Side-chain edits in a nanobody against a lipocalin-like protein

The target was a lipocalin-like domain-containing protein from Mucilaginibacter: MLTLRKFAFLICPLGLLGASAVNSLEGTYEYAGGIYNNKAEAASKEYKLQRRYNDAEYEATFIEPGQDTIVYEQGKYALPNDSTCLEIQTYSREPSKTLNKTMFYKYRISHDTLTFRGTLPNGTTVQEYWKKVSR

The starting nanobody, numbered sequentially along its chain, was: EVQLQASGGGLVQAGGSLRLSCAASRSALSSRPRGWYRQAPGKQRELVASISRSGGTKYPDSVKGRFAISRDNAENTVYLQMNSLKPEDTAVYYCNTELTPNGSFWGQGTQVTVSS

Here is the predicted structure of the unmutated complex.
């Protein structure tokens, strides 16, 4: 509680604190490849995968030029600190073993690239690169 | 919409053979890794064959030597040849196409029933 109302600065601070202390994921990002159990995987040249984040939720889409876009995943997220992202998948087009489960990822933003790292329930280690393409 | 239509299932006697096929509707996925999975009543879905972008194949021990996966990228179709079928192979068989190693699109299943 800092002051603004007397603490208000906080206030917004809180919003300001968020801007100065914690990274934001808000924006649209495009899959740029990853490393899965130490094996590199390049992004496809024939379709795009995007994730759009607002302040509390995300949506993942499959995009093929000339075809309808497919939403294949949605969920909620939170950043409890500047290196941890919690995600709860609330919708999956496909059968999913992580539906309605809290997944813990390490994240980092460097320039316009969002990197996620974690381990899936099946033991696969993942490191994915997502390049920001719009705010 | 993406459709992966699995077909070729049916009733066959033990020792017999079946060939499953799965065509996908999106040409952008034609060279992606593909797999066949099966799910028997009361069991979890399990991999029975996979084929990588480069054509490498993998099989669990339970079907190795009896099942063979192949693909035709021009037809956007993956096949599963099943030989020496056993009653234990009875299941619904599903195909997939990987978008990344972490995610796939899936087809509807086709029933395979092997009578003793």
């Amino acid at each position: 509680m800092l002051t603004l109302r007397k603490f208000a600065f906080l206030i917004c601070p809180l919003g300001l604190l968020g801007a100065s202390a914690v990274n934001s994921l808000e924006g649209t990002y495009e899959y740029a490849g990853g490393i899965y159990n130490n094996k590199a995987e390049a992004a496809s040249k024939e379709y795009k995968l995007q994730r759009r984040y607002n302040d509390a939720e995300y949506e993942a889409t499959f995009i093929e030029p000339g075809q309808d876009t497919i939403v294949y995943e949605q969920g909620k997220y939170a950043l409890p600190n500047d290196s941890t992202c919690l995600e709860i998948q609330t919708y999956s087009r496909e059968p999913s073993k992580t539906l309605n489960k809290t997944m813990f990822y390490k994240y980092r933003i460097s320039h316009d690239t969002l990197t996620f790292r974690g381990t899936l329930p099946n033991g696969t280690t993942v490191q994915e690169y997502w390049k920001k393409v719009s705010r | 919409e993406v459709q992966l239509q699995a077909s070729g299932g049916g009733l066959v006697q033990a020792g017999g053979s079946l060939r499953l096929s799965c065509a996908a509707s999106r040409s952008a996925l034609s060279s992606r890794p593909r797999g066949w999975y099966r799910q028997a009543p009361g069991k979890q879905r399990e991999l029975v064959a996979s084929i990588s972008r480069s054509g490498g194949t993998k099989y669990p021990d339970s079907v190795k030597g009896r099942f063979a996966i192949s693909r035709d990228n021009a037809e956007n179709t993956v096949y599963l040849q099943m030989n020496s079928l056993k009653p234990e192979d009875t299941a619904v068989y599903y195909c997939n196409t990987e978008l990344t190693p972490n995610g796939s699109f899936w087809g509807q299943g086709t029933q395979v029933t092997v009578s003793s």

All structures and outcomes below were predicted by computation, and none was measured.

The first design combined L99W and N102Y in CDR3 and was predicted to bind far worse than the start. Leu99 had rested against the target's Leu49 and Phe62, and Asn102 against its Tyr36 and Leu120. The larger rings may have crowded these sites, but the model found no reliable arrangement to show this.

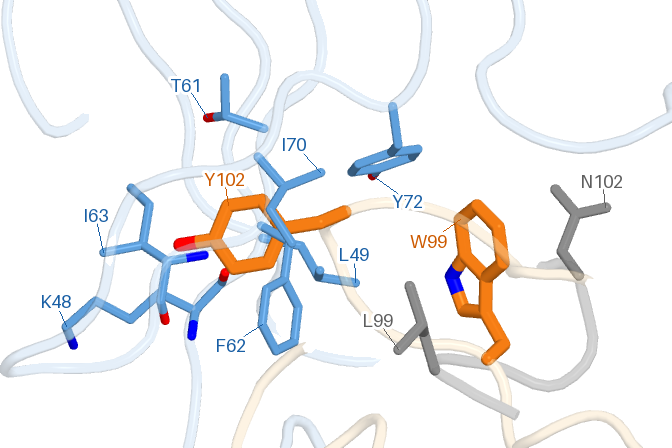
L99W and N102Y are overlaid on the earlier pose, with old side chains gray, new ones orange and target residues, including Leu49 and Phe62, blue. Dashes in these pictures mark polar contacts in a single prediction; some don't hold up in repeat predictions, and the text doesn't count them.

Pairing N102L with G103Y in CDR3 was predicted to improve binding over the start. Leu102 kept the contacts with target Tyr36 and Leu120 and added Val126, a nonpolar patch suited to leucine. Where glycine had made no lasting contact, Tyr103 lay against target Tyr72 and Glu94 and hydrogen-bonded to Ser92 and the backbones of Tyr72, Arg93 and Glu94. Either edit could explain the gain, which came although binder Phe105 lost contact with target Ile70. Both were carried forward.

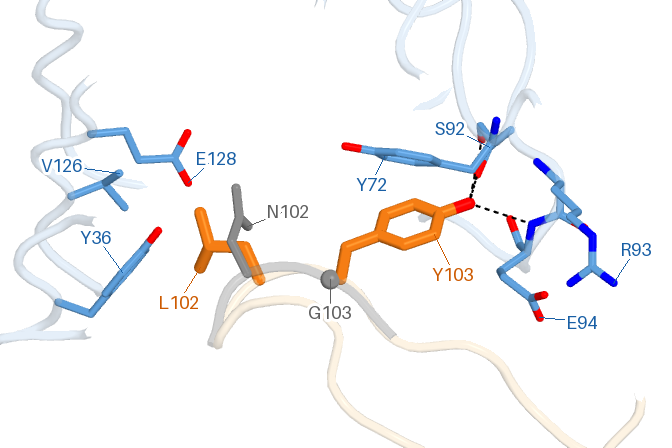
N102L and G103Y are shown with target Tyr36, Tyr72, Ser92, Glu94 and Val126.

Adding A28H and S31H in CDR1 together with L99W was predicted to be very damaging. Ala28 had sat against target Glu46, Tyr47 and Glu64, whereas Ser31 only grazed Glu46. The complex could not be modelled with confidence. This had now happened in both designs containing Trp99, suggesting limited room there, although neither isolated that edit.

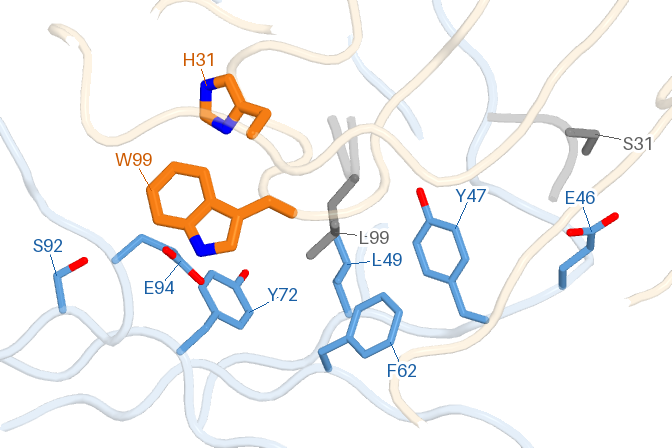
L99W and S31H appear with target Glu46, Tyr47, Leu49 and Phe62.

The CDR3 edits E98A, L99G and Y103F gave far worse predicted binding than the best design so far. Ala98 gained packing on target Tyr47 and Phe62, but Gly99, lacking a side chain, scarcely reached Tyr47 and Leu49. The nanobody docked differently, with Phe103 against target Arg51, Tyr105, Phe116 and Trp130. Removing both the leucine side chain and the hydrogen-bonding tyrosine hydroxyl probably released the loop from its site.

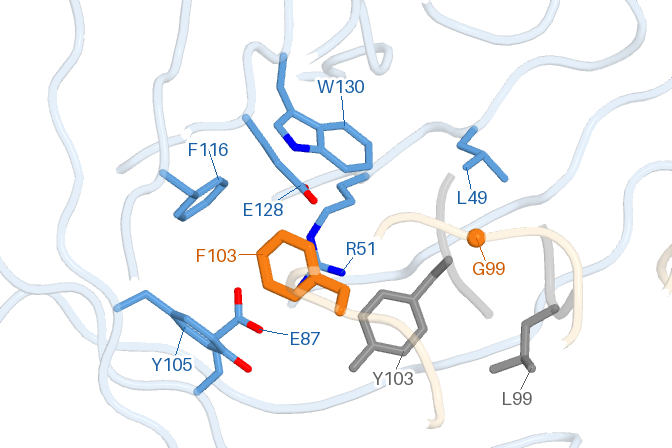
Y103F and L99G are shown near target Leu49, Arg51 and Trp130, with the old binder overlaid on the new pose.

A design with E98R, T100A and L102I was predicted to bind much worse. Previously, Glu98 had only brushed target Tyr47, Thr100 had touched target Tyr31, and Leu102 had occupied the nonpolar patch. No dependable structure emerged, so the effects of charge reversal, shortening and altered branching could not be separated.

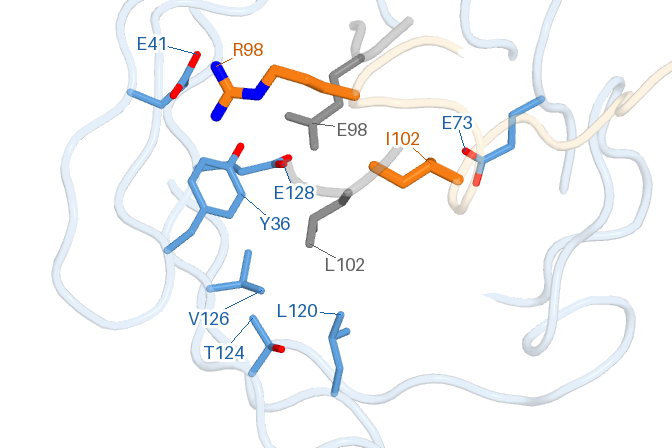
L102I and E98R are overlaid on the earlier pose, with target Tyr36, Glu41 and Leu120.

Together, A28Y, P101N and S104G were predicted to be very harmful. Tyr28 kept alanine's target neighbours, Asn101 retained target Tyr36 but lost Glu41, and position 104 remained peripheral. The nanobody shifted, and its Val2 exchanged contacts with target Ile70 and Arg93 for one with Phe62. A bulkier CDR1 or a more flexible CDR3 could have been responsible.

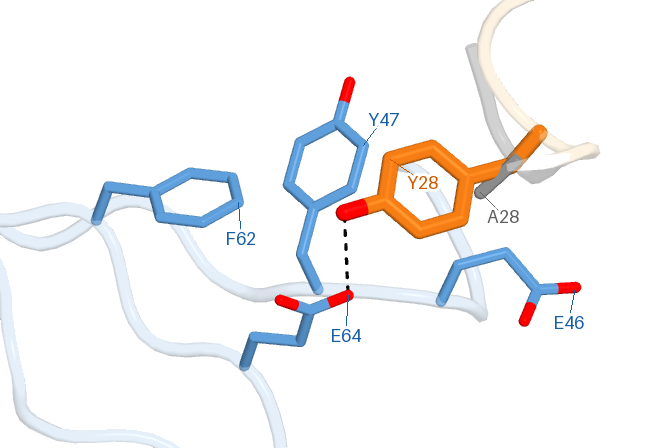
A28Y is shown beside target Glu46, Tyr47 and Glu64, with the old binder overlaid on the new pose.

With R26G and L102V, predicted binding was far worse. In CDR1, Arg26 had formed a salt bridge with target Glu64, touched Gln67 and hydrogen-bonded to the backbone of Asp68. Glycine cannot supply that charge or reach, and valine is shorter than leucine, but the new complex was too uncertain to show which mattered.

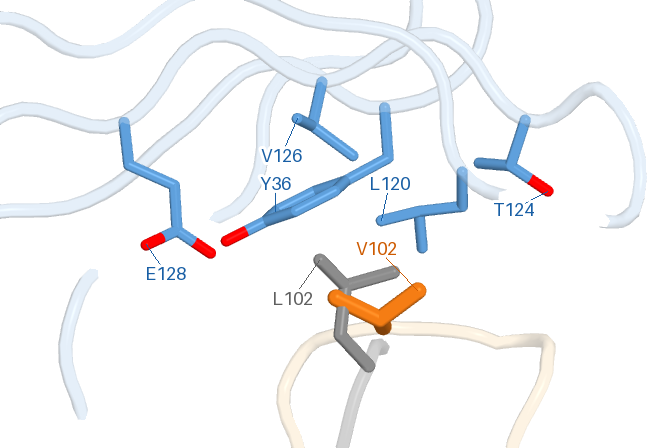
L102V appears with target Tyr36, Leu120 and Val126.

The pair R26Y and F105Y was predicted to be severely damaging. Tyrosine at 26 could not preserve the salt bridge, while at 105 it added a hydroxyl to a ring that had lain against target Phe62 and Glu94. Either change might have been costly, and the model could not place this nanobody reliably.

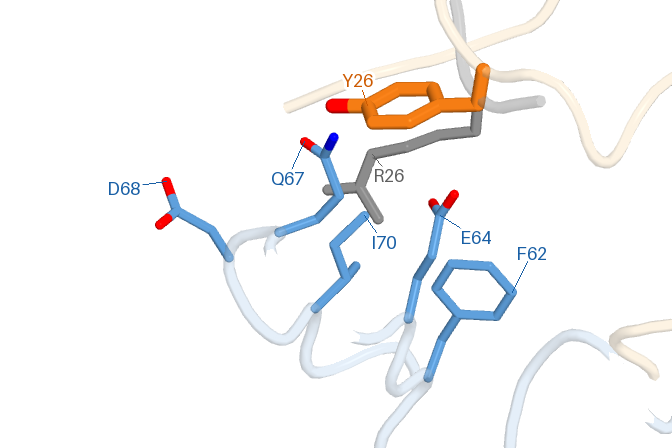
R26Y is overlaid on the earlier pose beside target Glu64, Gln67 and Asp68.

Combining T100S with L102E led to much worse predicted binding. Serine removed a methyl group from the residue adjoining target Tyr31. Glutamate brought a charge to a position facing target Tyr36, Leu120 and Val126, where shedding its water would probably be unfavorable. No trustworthy structure was available to check this.

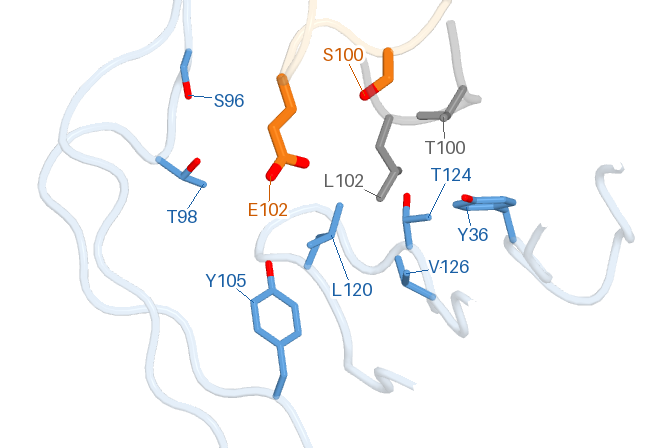
L102E and T100S are overlaid on the earlier pose near target Tyr36, Leu120 and Val126.

The edits R32Q and P33N in CDR1, with L99I in CDR3, were predicted to be advantageous. Gln32 stayed against target Tyr47 but gave up arginine's hydrogen bond to it and the salt bridge with Glu41. Asn33 now hydrogen-bonded to that glutamate, and binder Arg53 in CDR2 to the backbone of target Ala42. Ile99 kept its backbone hydrogen bond to target Tyr47 and extended its packing from Leu49 and Phe62 to include Tyr47 and Tyr72, although binder Leu29 lost touch with Tyr47. A closer nonpolar fit and the new hydrogen bonds may both have helped. All three edits joined Leu102 and Tyr103 in the best design so far.

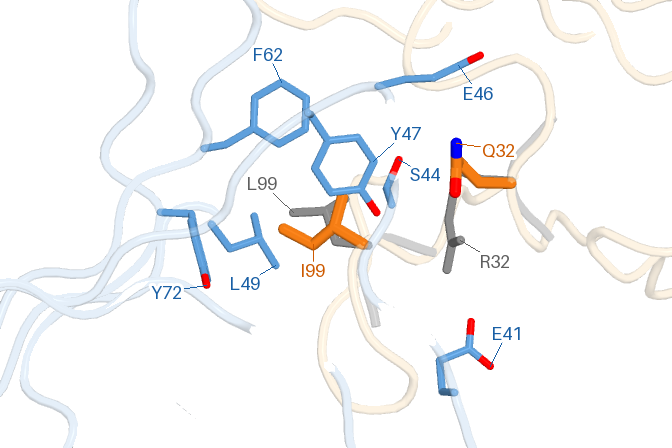
L99I and R32Q are shown with target Glu41, Tyr47, Leu49, Phe62 and Tyr72.

On this new background, S27Y, P101V and L102K were predicted to be harmful. Position 27 stayed marginal, and Val101 preserved proline's contacts with target Tyr36 and Glu41. Lys102 hydrogen-bonded to target Tyr105 but lost Tyr36 and Val126 and approached the positively charged Arg51. Lost packing and repulsion were plausible causes.

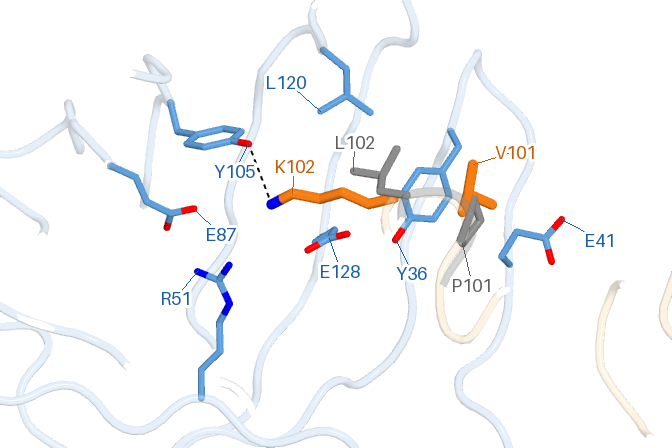
L102K and P101V appear with target Tyr36, Glu41, Arg51 and Tyr105.

A design carrying R26N, R53Q and F105V was predicted to bind far worse than the best design so far. Asn26 made only a hydrogen bond to target Glu64, and Gln53 hardly reached target Glu41, so both arginine salt bridges were gone. Val105 lost most of the ring's packing against target Phe62, Arg93 and Glu94. The nanobody shifted, perhaps because several supports had weakened at once.

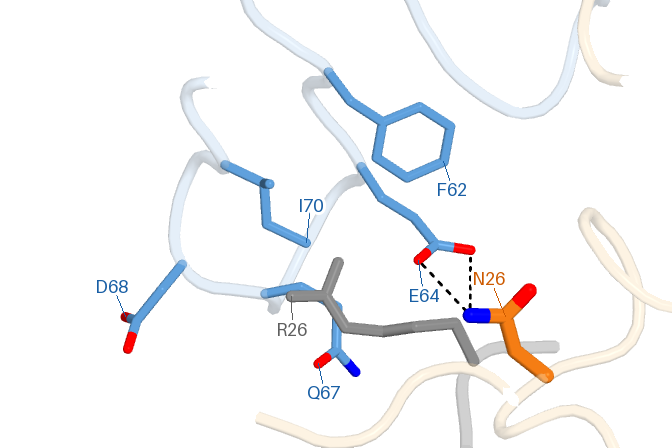
R26N is shown with target Glu64, Gln67 and Asp68.

Introducing Q32F, K58R and F105Y was predicted to be highly damaging. Gln32 had lain against target Tyr47, while Lys58 in CDR2 had no persistent contact. With no reliable complex, contacts could not explain the result. F105Y had now appeared in two such designs, though never alone.

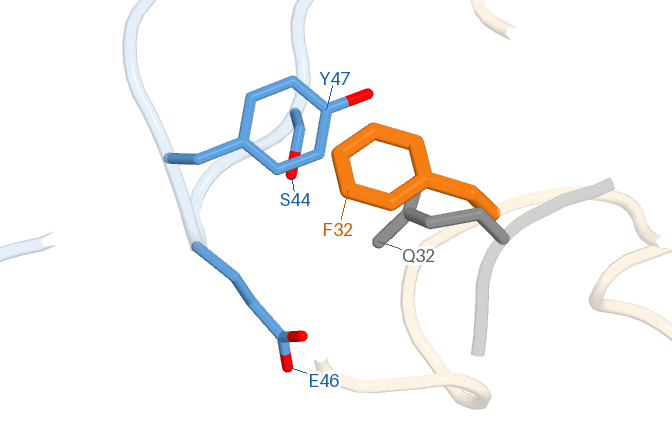
Q32F is overlaid on the earlier pose beside target Ser44, Glu46 and Tyr47.

Predicted binding with A28N and L102Y was much worse. Asn28 hydrogen-bonded to target Glu64 but lost Glu46, Tyr102 exchanged target Val126 for Thr124, and binder Arg53 lost its bond to target Ala42. These modest changes hinted at a poorer fit for larger residues but did not fully explain so large a decline.

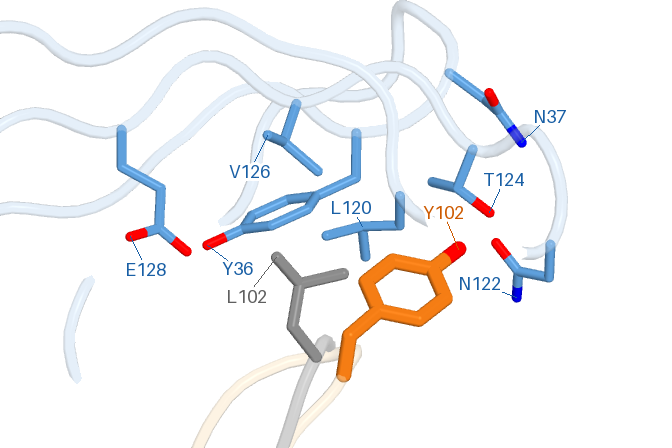
L102Y appears with target Tyr36, Leu120, Thr124 and Val126.

The design with L102F and Y103N was predicted to bind worse. Like tyrosine, Phe102 reached target Thr124 instead of Val126. Asn103 merely skimmed target Tyr72 and Glu73, losing the packing and hydrogen bonds of Tyr103, which suggested that polarity without reach was insufficient. Binder Glu1 also lost its salt bridge with target Arg93.

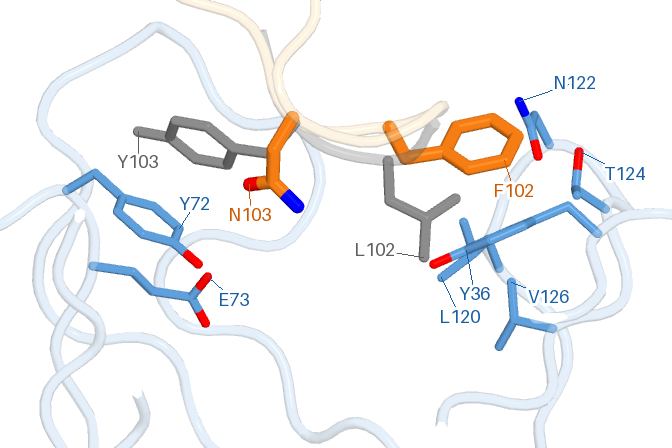
L102F and Y103N are shown with target Tyr36, Tyr72, Glu73 and Thr124.

Making A28D and L102R together was predicted to be very harmful. Asp28 placed a negative charge near target Glu64. Arg102 formed a salt bridge with target Glu128, but lost Val126 and, like lysine, came close to Arg51. Repulsion and lost packing apparently outweighed the new ion pair.

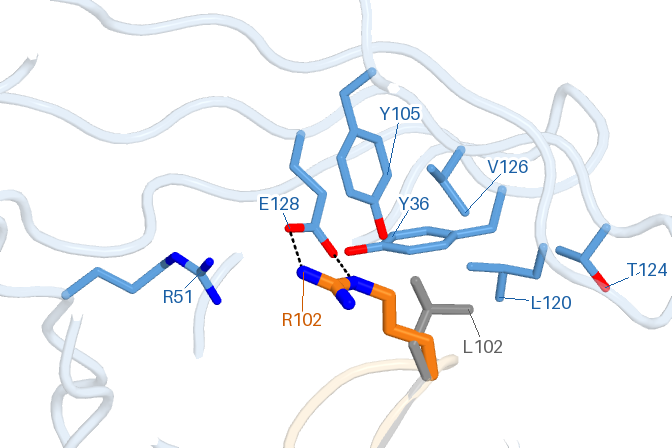
L102R appears with target Tyr36, Arg51, Leu120 and Glu128.

The combination of R26P, T100I and L102I was predicted to bind far worse. Proline removed the arginine that had paired with target Glu64, while the isoleucines reshaped residues facing target Tyr31 and the nonpolar patch. The nanobody's placement was uncertain, leaving the cause unresolved.

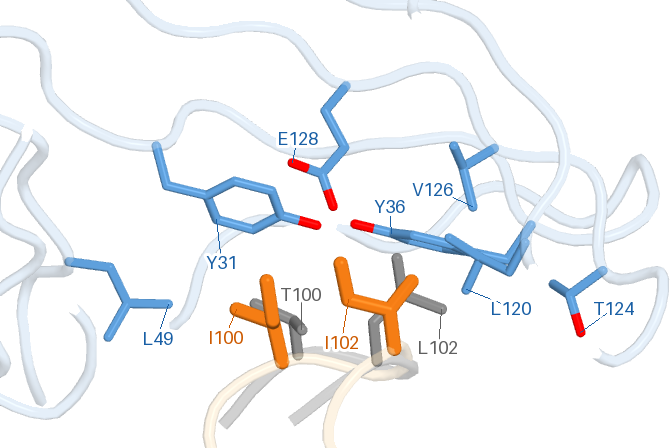
L102I and T100I are shown with target Tyr31, Tyr36, Leu120 and Val126.

The best design overall carried R32Q, P33N, L99I, N102L and G103Y, had a confidently modelled interface, and was predicted to bind far better than the start: EVQLQASGGGLVQAGGSLRLSCAASRSALSSQNRGWYRQAPGKQRELVASISRSGGTKYPDSVKGRFAISRDNAENTVYLQMNSLKPEDTAVYYCNTEITPLYSFWGQGTQVTVSS

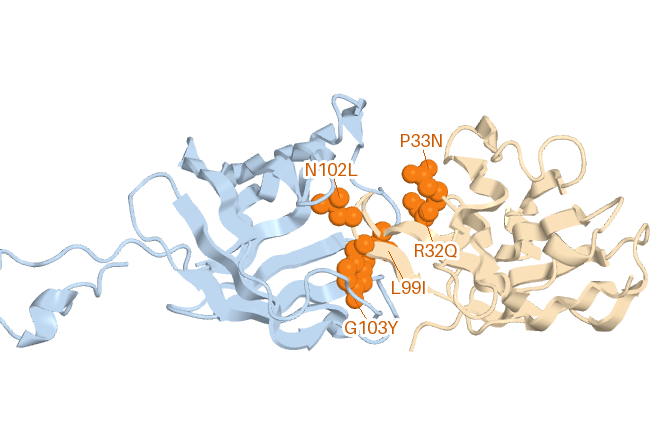
The whole final complex is shown with the target pale blue, the binder pale orange and side chains differing from the start as orange spheres.

The predictions favored a binder whose CDR3 fitted the target's nonpolar and aromatic surfaces with side chains of suitable size. This meant isoleucine at 99 among target Tyr47, Leu49, Phe62 and Tyr72, and leucine at 102 against target Tyr36, Leu120 and Val126. Tyrosine at 103 provided both a ring and hydrogen bonds near target Tyr72 and Ser92 to Glu94. Binder Thr100, Pro101 and Phe105 completed this surface, flanked by the unedited framework residues Glu1, Val2 and Trp106.

Around that core, the predictions favored partners for the target's acidic residues: binder Arg26 for Glu64, and binder Asn33 and Arg53 for Glu41. Alongside these were a small alanine at 28 and glutamine at 32 against target Tyr47. Because edits always came in groups, each preference remained an inference. The designs predicted to fare worse pointed away from removing those arginines, placing bulk or negative charge at 28, using glycine or tryptophan at 99, putting charged, aromatic or beta-branched residues at 102, and replacing Tyr103 or Phe105.